The surface covered by this nanobody, on an Smr domain-containing protein from Brachyspira, comprises the target's N-terminal tail, the short strand and loop that follow it, and one face of a neighbouring helix with the loop beyond. All structures are computer models, and every effect on binding is predicted from them rather than measured.

Target sequence: MLNKYDFHGKSAKETKLELINILETLINNNFSNSIEIVFGRGLHSINNKPILRHVVIRVVKKYKKIGHIKKYFLRKRTLGGSIIVRLYNQ

Starting nanobody: EVQLVESGGGLVQAGGFLRLSCELRGSTSNLYYVAWFRQAPGKEREFVAGMFASTNYAEFVKGRFTISRDNAKSTVYLQMSSLKPEDTAIYFCARGNYYSSRPTASDMDYWGRGTQVTVSS

Backbone model:
């Protein structure tokens, strides 16, 4: 089951577009399990800001607000370098 | 059991075209990452192209190759154009449960036997 999506080394724009495409594909195929989205802690970004984390969370919040995501949380084992997302069963 | 069967390899002149095919047997779902890797003699397998919801290409592809899939036929294609002698390699189809910006061979769960592509000057 394709449930882990790693965006290390992608730009913010690439990450946003690809993640939206992935979420739409999963939703349209009635995927209802959890996925992990990996983006790293952002320690090598300008001013140590986790740019990819912000991009991913922004997309995930949007899809939660419109009813496709049940919950999400930063994964403690990756020290906040990834997020677990639970999709609704449709 | 999942099985991947490549075809379409062969000998072609530089600047030429080939279309590789990979039939995925034993799968009941389309929710998997598919990729093409290649291996030249004495080198490790390297990522060429992959897809799930979006496509990814290695930098050396530079628009010359296109990955596509026909889910009704459970088949993945690699359309190769503007072929160069350095594209000579065994090309492998692979399937995995891990979407990555930088796929490696260890990220893949199932492999085909490979098909030889030879590009002559």
């Amino acid at each position: 089951m394709l449930n882990k999506y790693d965006f290390h080394g992608k730009s913010a724009k690439e990450t946003k577009l690809e993640l939206i495409n992935i979420l739409e594909t999963l939703i349209n195929n009635n995927f209802s399990n959890s996925i992990e989205i990996v983006f790293g802690r952002g320690l090598h970004s300008i001013n140590n800001k986790p740019i990819l984390r912000h991009v991913v969370i922004r997309v995930v919040k949007k899809y939660k607000k419109i009813g496709h995501i049940k919950k999400y949380f930063l994964r403690k084992r990756t020290l906040g370098g990834s997020i677990i997302v639970r999709l609704y069963n449709q | 059991e999942v099985q991947l069967v490549e075809s379409g390899g062969g000998l072609v002149q530089a600047g030429g075209f080939l279309r590789l095919s990979c039939e995925l047997r034993g799968s009941t779902s389309n929710l998997y990452y598919v990729a093409w890797f290649r291996q030249a003699p004495g080198k490790e397998r390297e990522f060429v192209a992959g897809m799930f919801a979006s496509t990814n290409y290695a930098e050396f592809v530079k628009g010359r190759f296109t990955i596509s899939r026909d889910n009704a036929k459970s088949t993945v294609y690699l359309q190769m154009s503007s072929l160069k002698p350095e594209d000579t390699a065994i090309y492998f189809c692979a399937r995995g449960n891990y979407y990555s910006s930088r796929p490696t061979a260890s990220d893949m769960d199932y492999w085909g036997r490979g098909t030889q592509v030879t590009v002559s000057s």

Numbering is sequential along each chain, not by an antibody scheme. At the start, binder Leu31 in CDR1 lies against target Asn29 and Phe31, CDR2 covers the helix, and CDR3 follows the tail and strand. Each design is built on and compared with the reference, the best design so far, which is initially the starting nanobody.

Computed binding for L31N with N97D is much weaker. In the reference, binder Leu31 offers a nonpolar surface to target Asn29 and Phe31, and binder Asn97 hydrogen-bonds to the backbone of target Met1. The design has no reliable placement, so its contacts are unknown and neither edit can be singled out. Both are discarded.

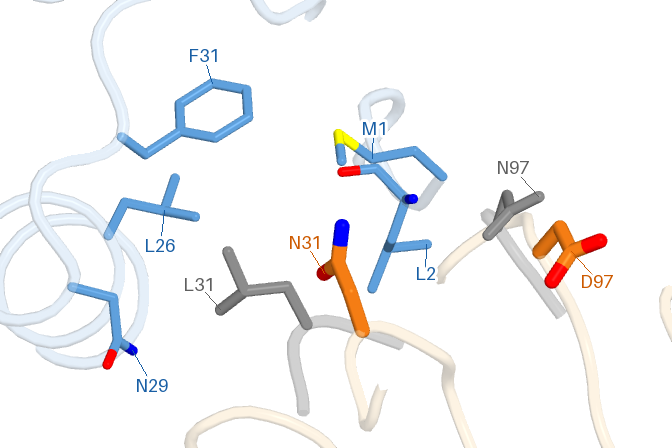
L31N and N97D near target Met1, Leu2, Asn29 and Phe31, with old side chains gray, new ones orange and target residues blue. Here and below, any dashes link polar atoms that lie close in one sampled model; some don't hold up in repeat predictions, and the text doesn't count them.

Once L31V, S54T and N97G are made, the predicted interaction is severely undermined. Valine shortens the side chain facing target Phe31, threonine adds a branch beside target Glu18, and glycine removes the amide near target Met1. Any of these could matter, but no dependable complex emerges, and the reference stands.

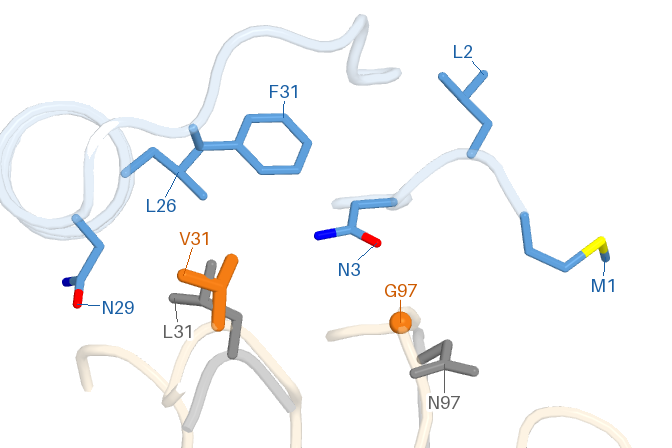
L31V and N97G near target Met1, Leu2, Asn29 and Phe31.

The design with F52L and R102K has far lower predicted affinity and is dropped. Binder Phe52 in CDR2 sits among target Leu2, Tyr5, Ile22, Thr25 and Leu26, whereas binder Arg102 only grazes target Gly9. Leucine may underfill this largely hydrophobic patch, although the new binding mode is unresolved.

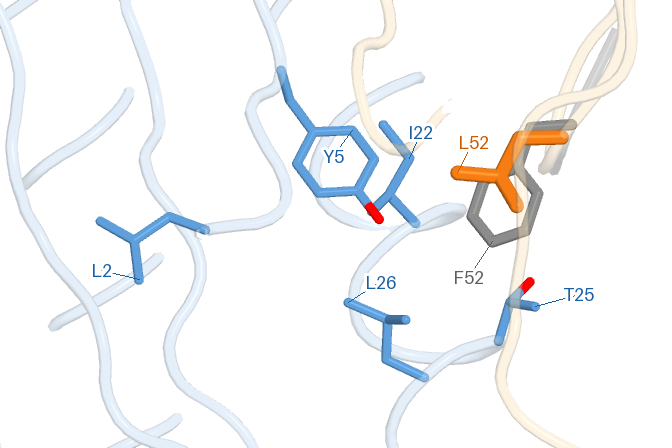
F52L among target Leu2, Tyr5, Ile22, Thr25 and Leu26.

For G96A, computation gives weaker binding, so glycine stays. Either residue at this CDR3 position merely brushes target Leu2, and binder Ser54 even gains a hydrogen bond to target Glu18. The contacts do not explain the decline; the loop may need glycine's backbone freedom.

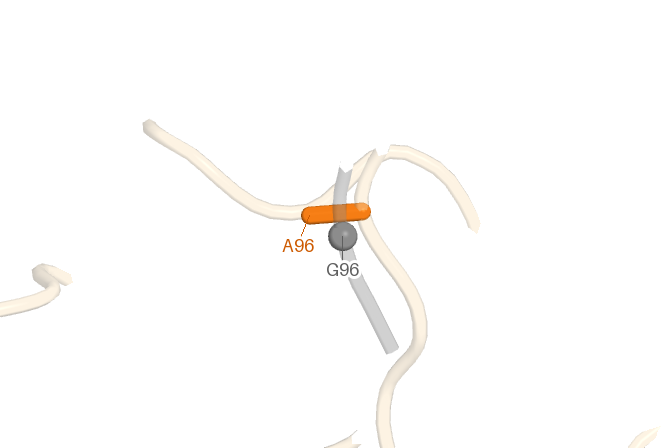
G96A, with no target residue close enough to draw.

With N97K and S101H in place, the modelled interaction is greatly weakened, and neither edit is kept. In the reference, binder Asn97 and Ser101 hydrogen-bond to the target backbone at Met1 and His8, respectively. Larger side chains may fit these close approaches poorly, but the model is too uncertain to show it.

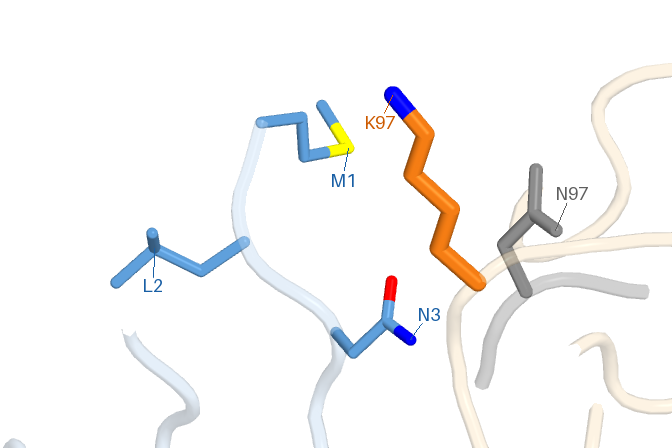
N97K beside target Met1, Leu2 and Asn3.

Combining F52L and S101G gives much lower expected affinity than the reference, which is retained. The edits remove the aromatic ring beside target Tyr5 and the hydroxyl near target His8, and no clear docking results. Leucine at binder position 52 again accompanies a large loss, though again with another edit.

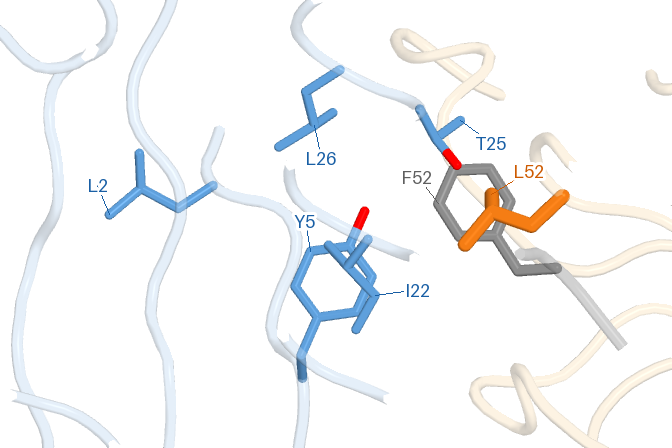
F52L facing target Leu2, Tyr5 and Ile22.

Binding computed for F52I, G96I and S101V is far weaker, and the design is set aside. Beta-branched side chains replace the ring at the target's hydrophobic patch, the flexible glycine and the serine bonded to target His8. Poor fit and loop strain are both plausible, with no trustworthy structure to distinguish them.

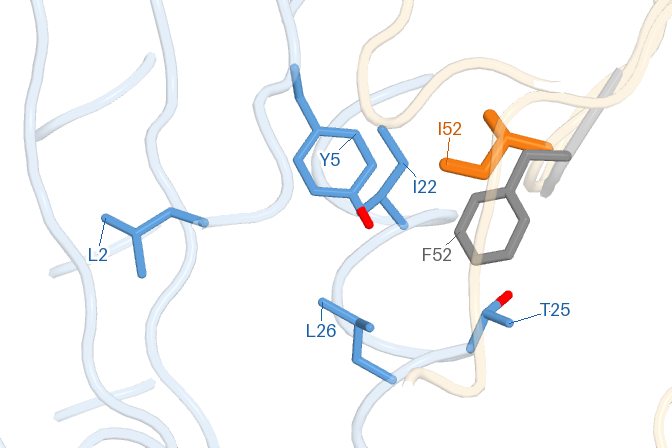
F52I among target Leu2, Tyr5, Ile22, Thr25 and Leu26.

Once A53V and S100T are made, the predicted interaction is strengthened. Binder Val53 keeps alanine's contacts with target Asn21 and Ile22 and also reaches Thr25, while binder Thr100, like serine, only skims target Asp6. Binder Tyr99 gains a hydrogen bond to target Lys10, although binder Tyr33 loses its contact with target Leu2 and binder Ser101 loosens from target His8 and Lys10. Fuller coverage of the helix may explain the gain, but neither edit is tested alone. This design becomes the reference.

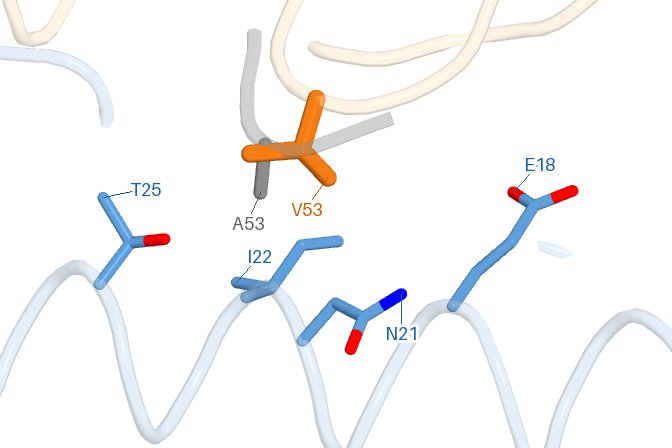
A53V beside target Glu18, Asn21, Ile22 and Thr25.

The design carrying N97L, Y98H and S101F has much lower predicted affinity and is not adopted. Binder Asn97 hydrogen-bonds to the backbone of target Met1, Leu2 and Asn3, which leucine scarcely contacts. Binder His98 stays against target Lys4 but lacks tyrosine's bond to target Asp6. Binder Phe101 meets target Lys10, while binder Tyr99 loses its bond to that lysine and binder Ser54 its contact with target Glu18. The lost polar interactions probably outweigh the added packing.

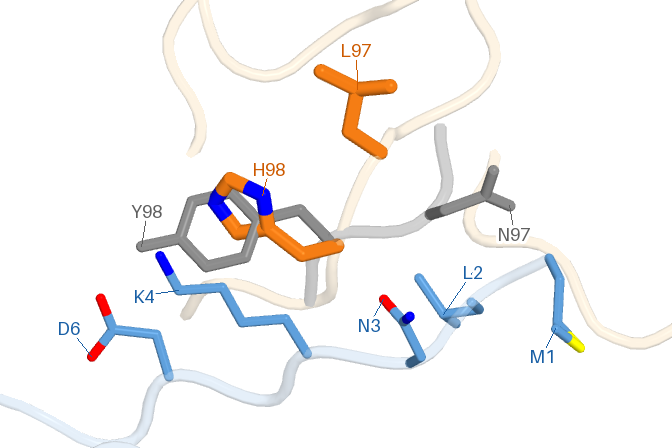
N97L and Y98H along target Met1, Leu2, Asn3, Lys4 and Asp6.

For N97D alone, computed binding is much weaker. Aspartate gives up asparagine's hydrogen bonds to the target's tail, and renewed contacts of binder Ser101 with target His8 and Lys10 do not compensate. The side chains are similar in size, so the likely cause is the exchange of a neutral amide for a charged carboxylate that cannot donate a hydrogen bond. Asparagine is retained.

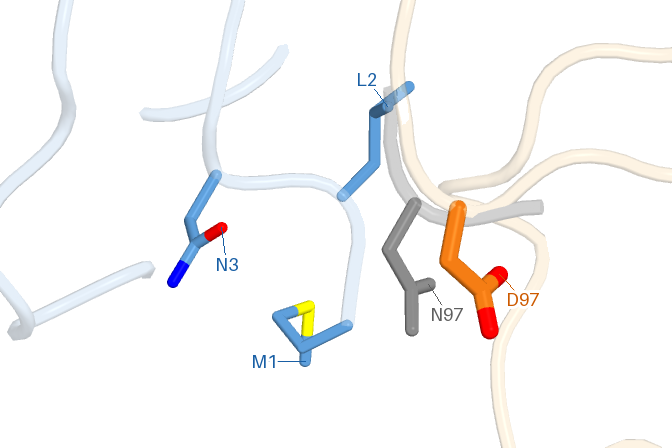
N97D beside target Met1, Leu2 and Asn3.

After A105V, the modelled interaction is stronger, and the edit joins the reference. Neither alanine nor valine at this CDR3 position holds a steady contact with the target, so the contacts offer no explanation. Valine might help support the loop in its bound shape.

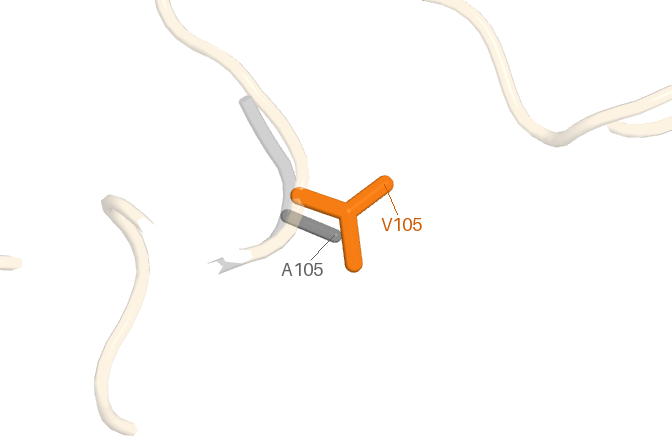
A105V, with no target residue within drawing range.

With F52M and S101A, expected affinity is far below that of the reference, and both edits are dropped. The design cannot be placed reliably. Binder Ser101 is only marginally engaged in the reference, so suspicion falls on binder position 52, where flexible methionine may be a poor substitute for a flat, rigid ring.

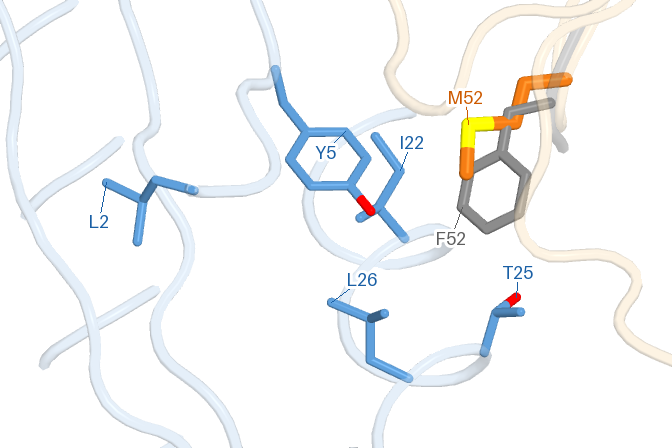
F52M among target Leu2, Tyr5, Ile22, Thr25 and Leu26.

Computation for Y32H gives much weaker binding, so tyrosine stays. Both residues at this CDR1 position make only glancing contact with target Leu2. Elsewhere, binder Phe52 and Asn97 lose their packing against target Thr25 and Leu2, respectively, and binder Asn56 loses a hydrogen bond to target Lys10, although binder Ser101 regains one to target His8. These scattered changes suggest that tyrosine helps organize the binding loops.

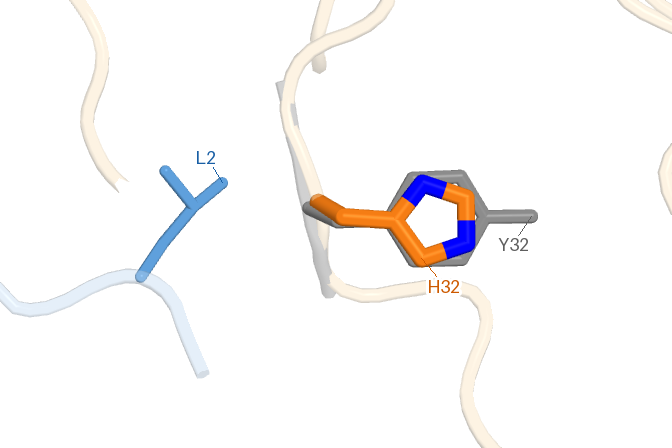
Y32H near target Leu2.

Once T100F is made, the predicted interaction is badly undermined. Binder Thr100 lies at the fringe of target Asp6, yet phenylalanine there leaves no credible complex. A position that accepts serine and threonine may lack room for a bulky ring. The reference is unchanged.

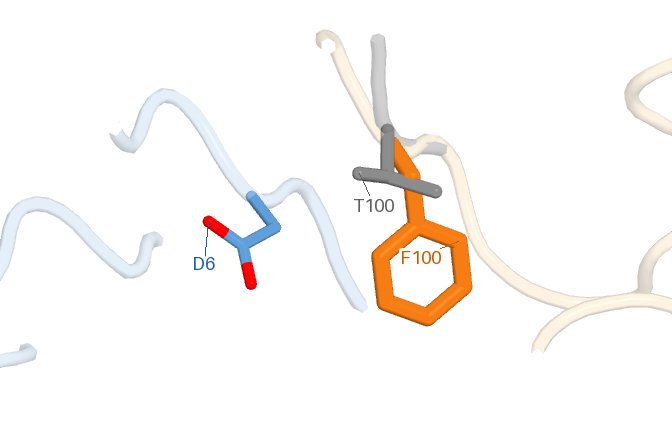
T100F near target Asp6.

The design with S54D, N56H and Y98I has higher predicted affinity and becomes the reference. In CDR2, binder Asp54 keeps serine's contact with target Glu18 and adds a hydrogen bond to target Asn21, while binder His56 bonds to target Glu18 in place of asparagine's bond to target Lys10. In CDR3, binder Ile98 still rests against target Lys4 but gives up target Asp6. Binder Leu31 also gains a backbone hydrogen bond with target Leu2. Better polar pairing along the helix may contribute, though the credit cannot be divided among the edits.

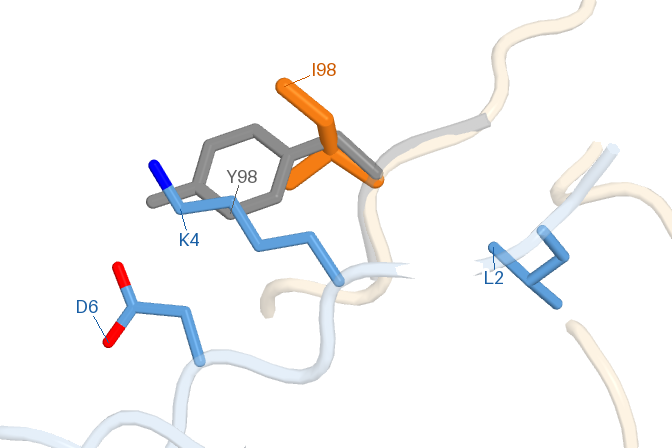
Y98I near target Leu2, Lys4 and Asp6.

Computed binding for L31Q, D54N and Y99T is far weaker, and none is kept. In the reference, binder Tyr99 pairs its backbone with target Lys4 and Asp6, nestles against target Tyr5, Phe7 and Ile22, and hydrogen-bonds to target Glu18. Threonine probably cannot span this site. The other edits make binder position 31 polar beside target Leu26 and Phe31 and remove a charge near target Asn21. With the binding mode uncertain, their shares are unknown.

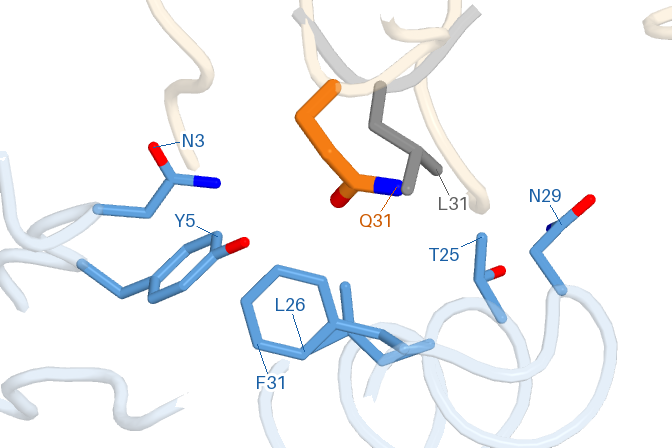
L31Q near target Leu26, Asn29 and Phe31.

When Y32F and F52L are made together, the modelled interaction is greatly weakened, and the reference stands. The binder loses a hydroxyl in CDR1 and its ring against target Leu2, Tyr5, Ile22 and Thr25, and finds no well-defined position. The result fits a need for that ring, although the hydroxyl could matter too.

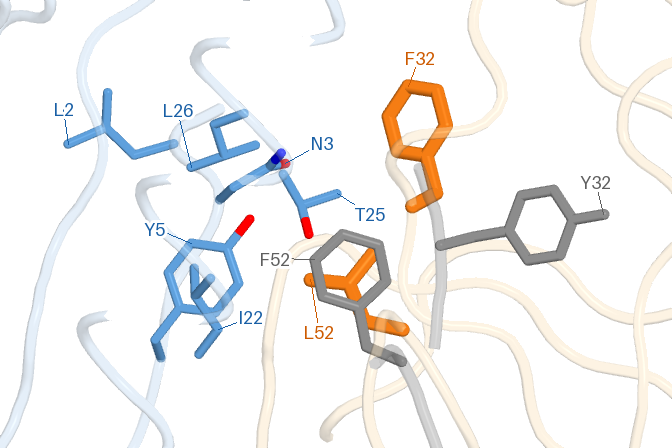
F52L and Y32F near target Leu2, Tyr5, Ile22 and Thr25.

The best design overall carries A53V, S54D, N56H, Y98I, S100T and A105V. It is predicted to bind far better than the starting nanobody, through a confidently modelled interface.

Final nanobody: EVQLVESGGGLVQAGGFLRLSCELRGSTSNLYYVAWFRQAPGKEREFVAGMFVDTHYAEFVKGRFTISRDNAKSTVYLQMSSLKPEDTAIYFCARGNIYTSRPTVSDMDYWGRGTQVTVSS

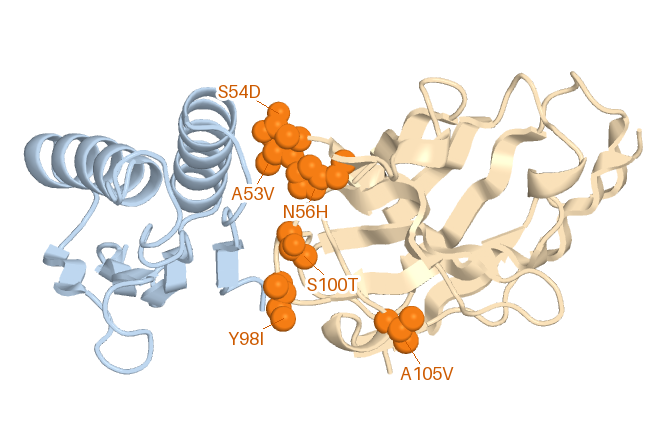
The final complex, with the target pale blue, the binder pale orange and side chains that differ from the start as orange spheres.

Against this target, the predictions favor a binder that pairs with the N-terminal backbone and fills the hydrophobic surface between strand and helix. On the binder, aromatic Phe52 and Tyr99, the neutral amide of Asn97 and nonpolar Leu31 carry that interface, although only Asn97 is tested by an isolated edit. The favored combination also has a compact hydrophobic residue at binder position 53, hydrogen-bonding partners for the helix at 54 and 56, isoleucine at 98 and, away from the target, valine at 105. The predictions argue against aspartate at binder position 97, a bulky ring at 100, histidine at 32 and enlargement of Gly96, and, from combined edits only, against giving up the rings at 52 and 99 or the leucine at 31.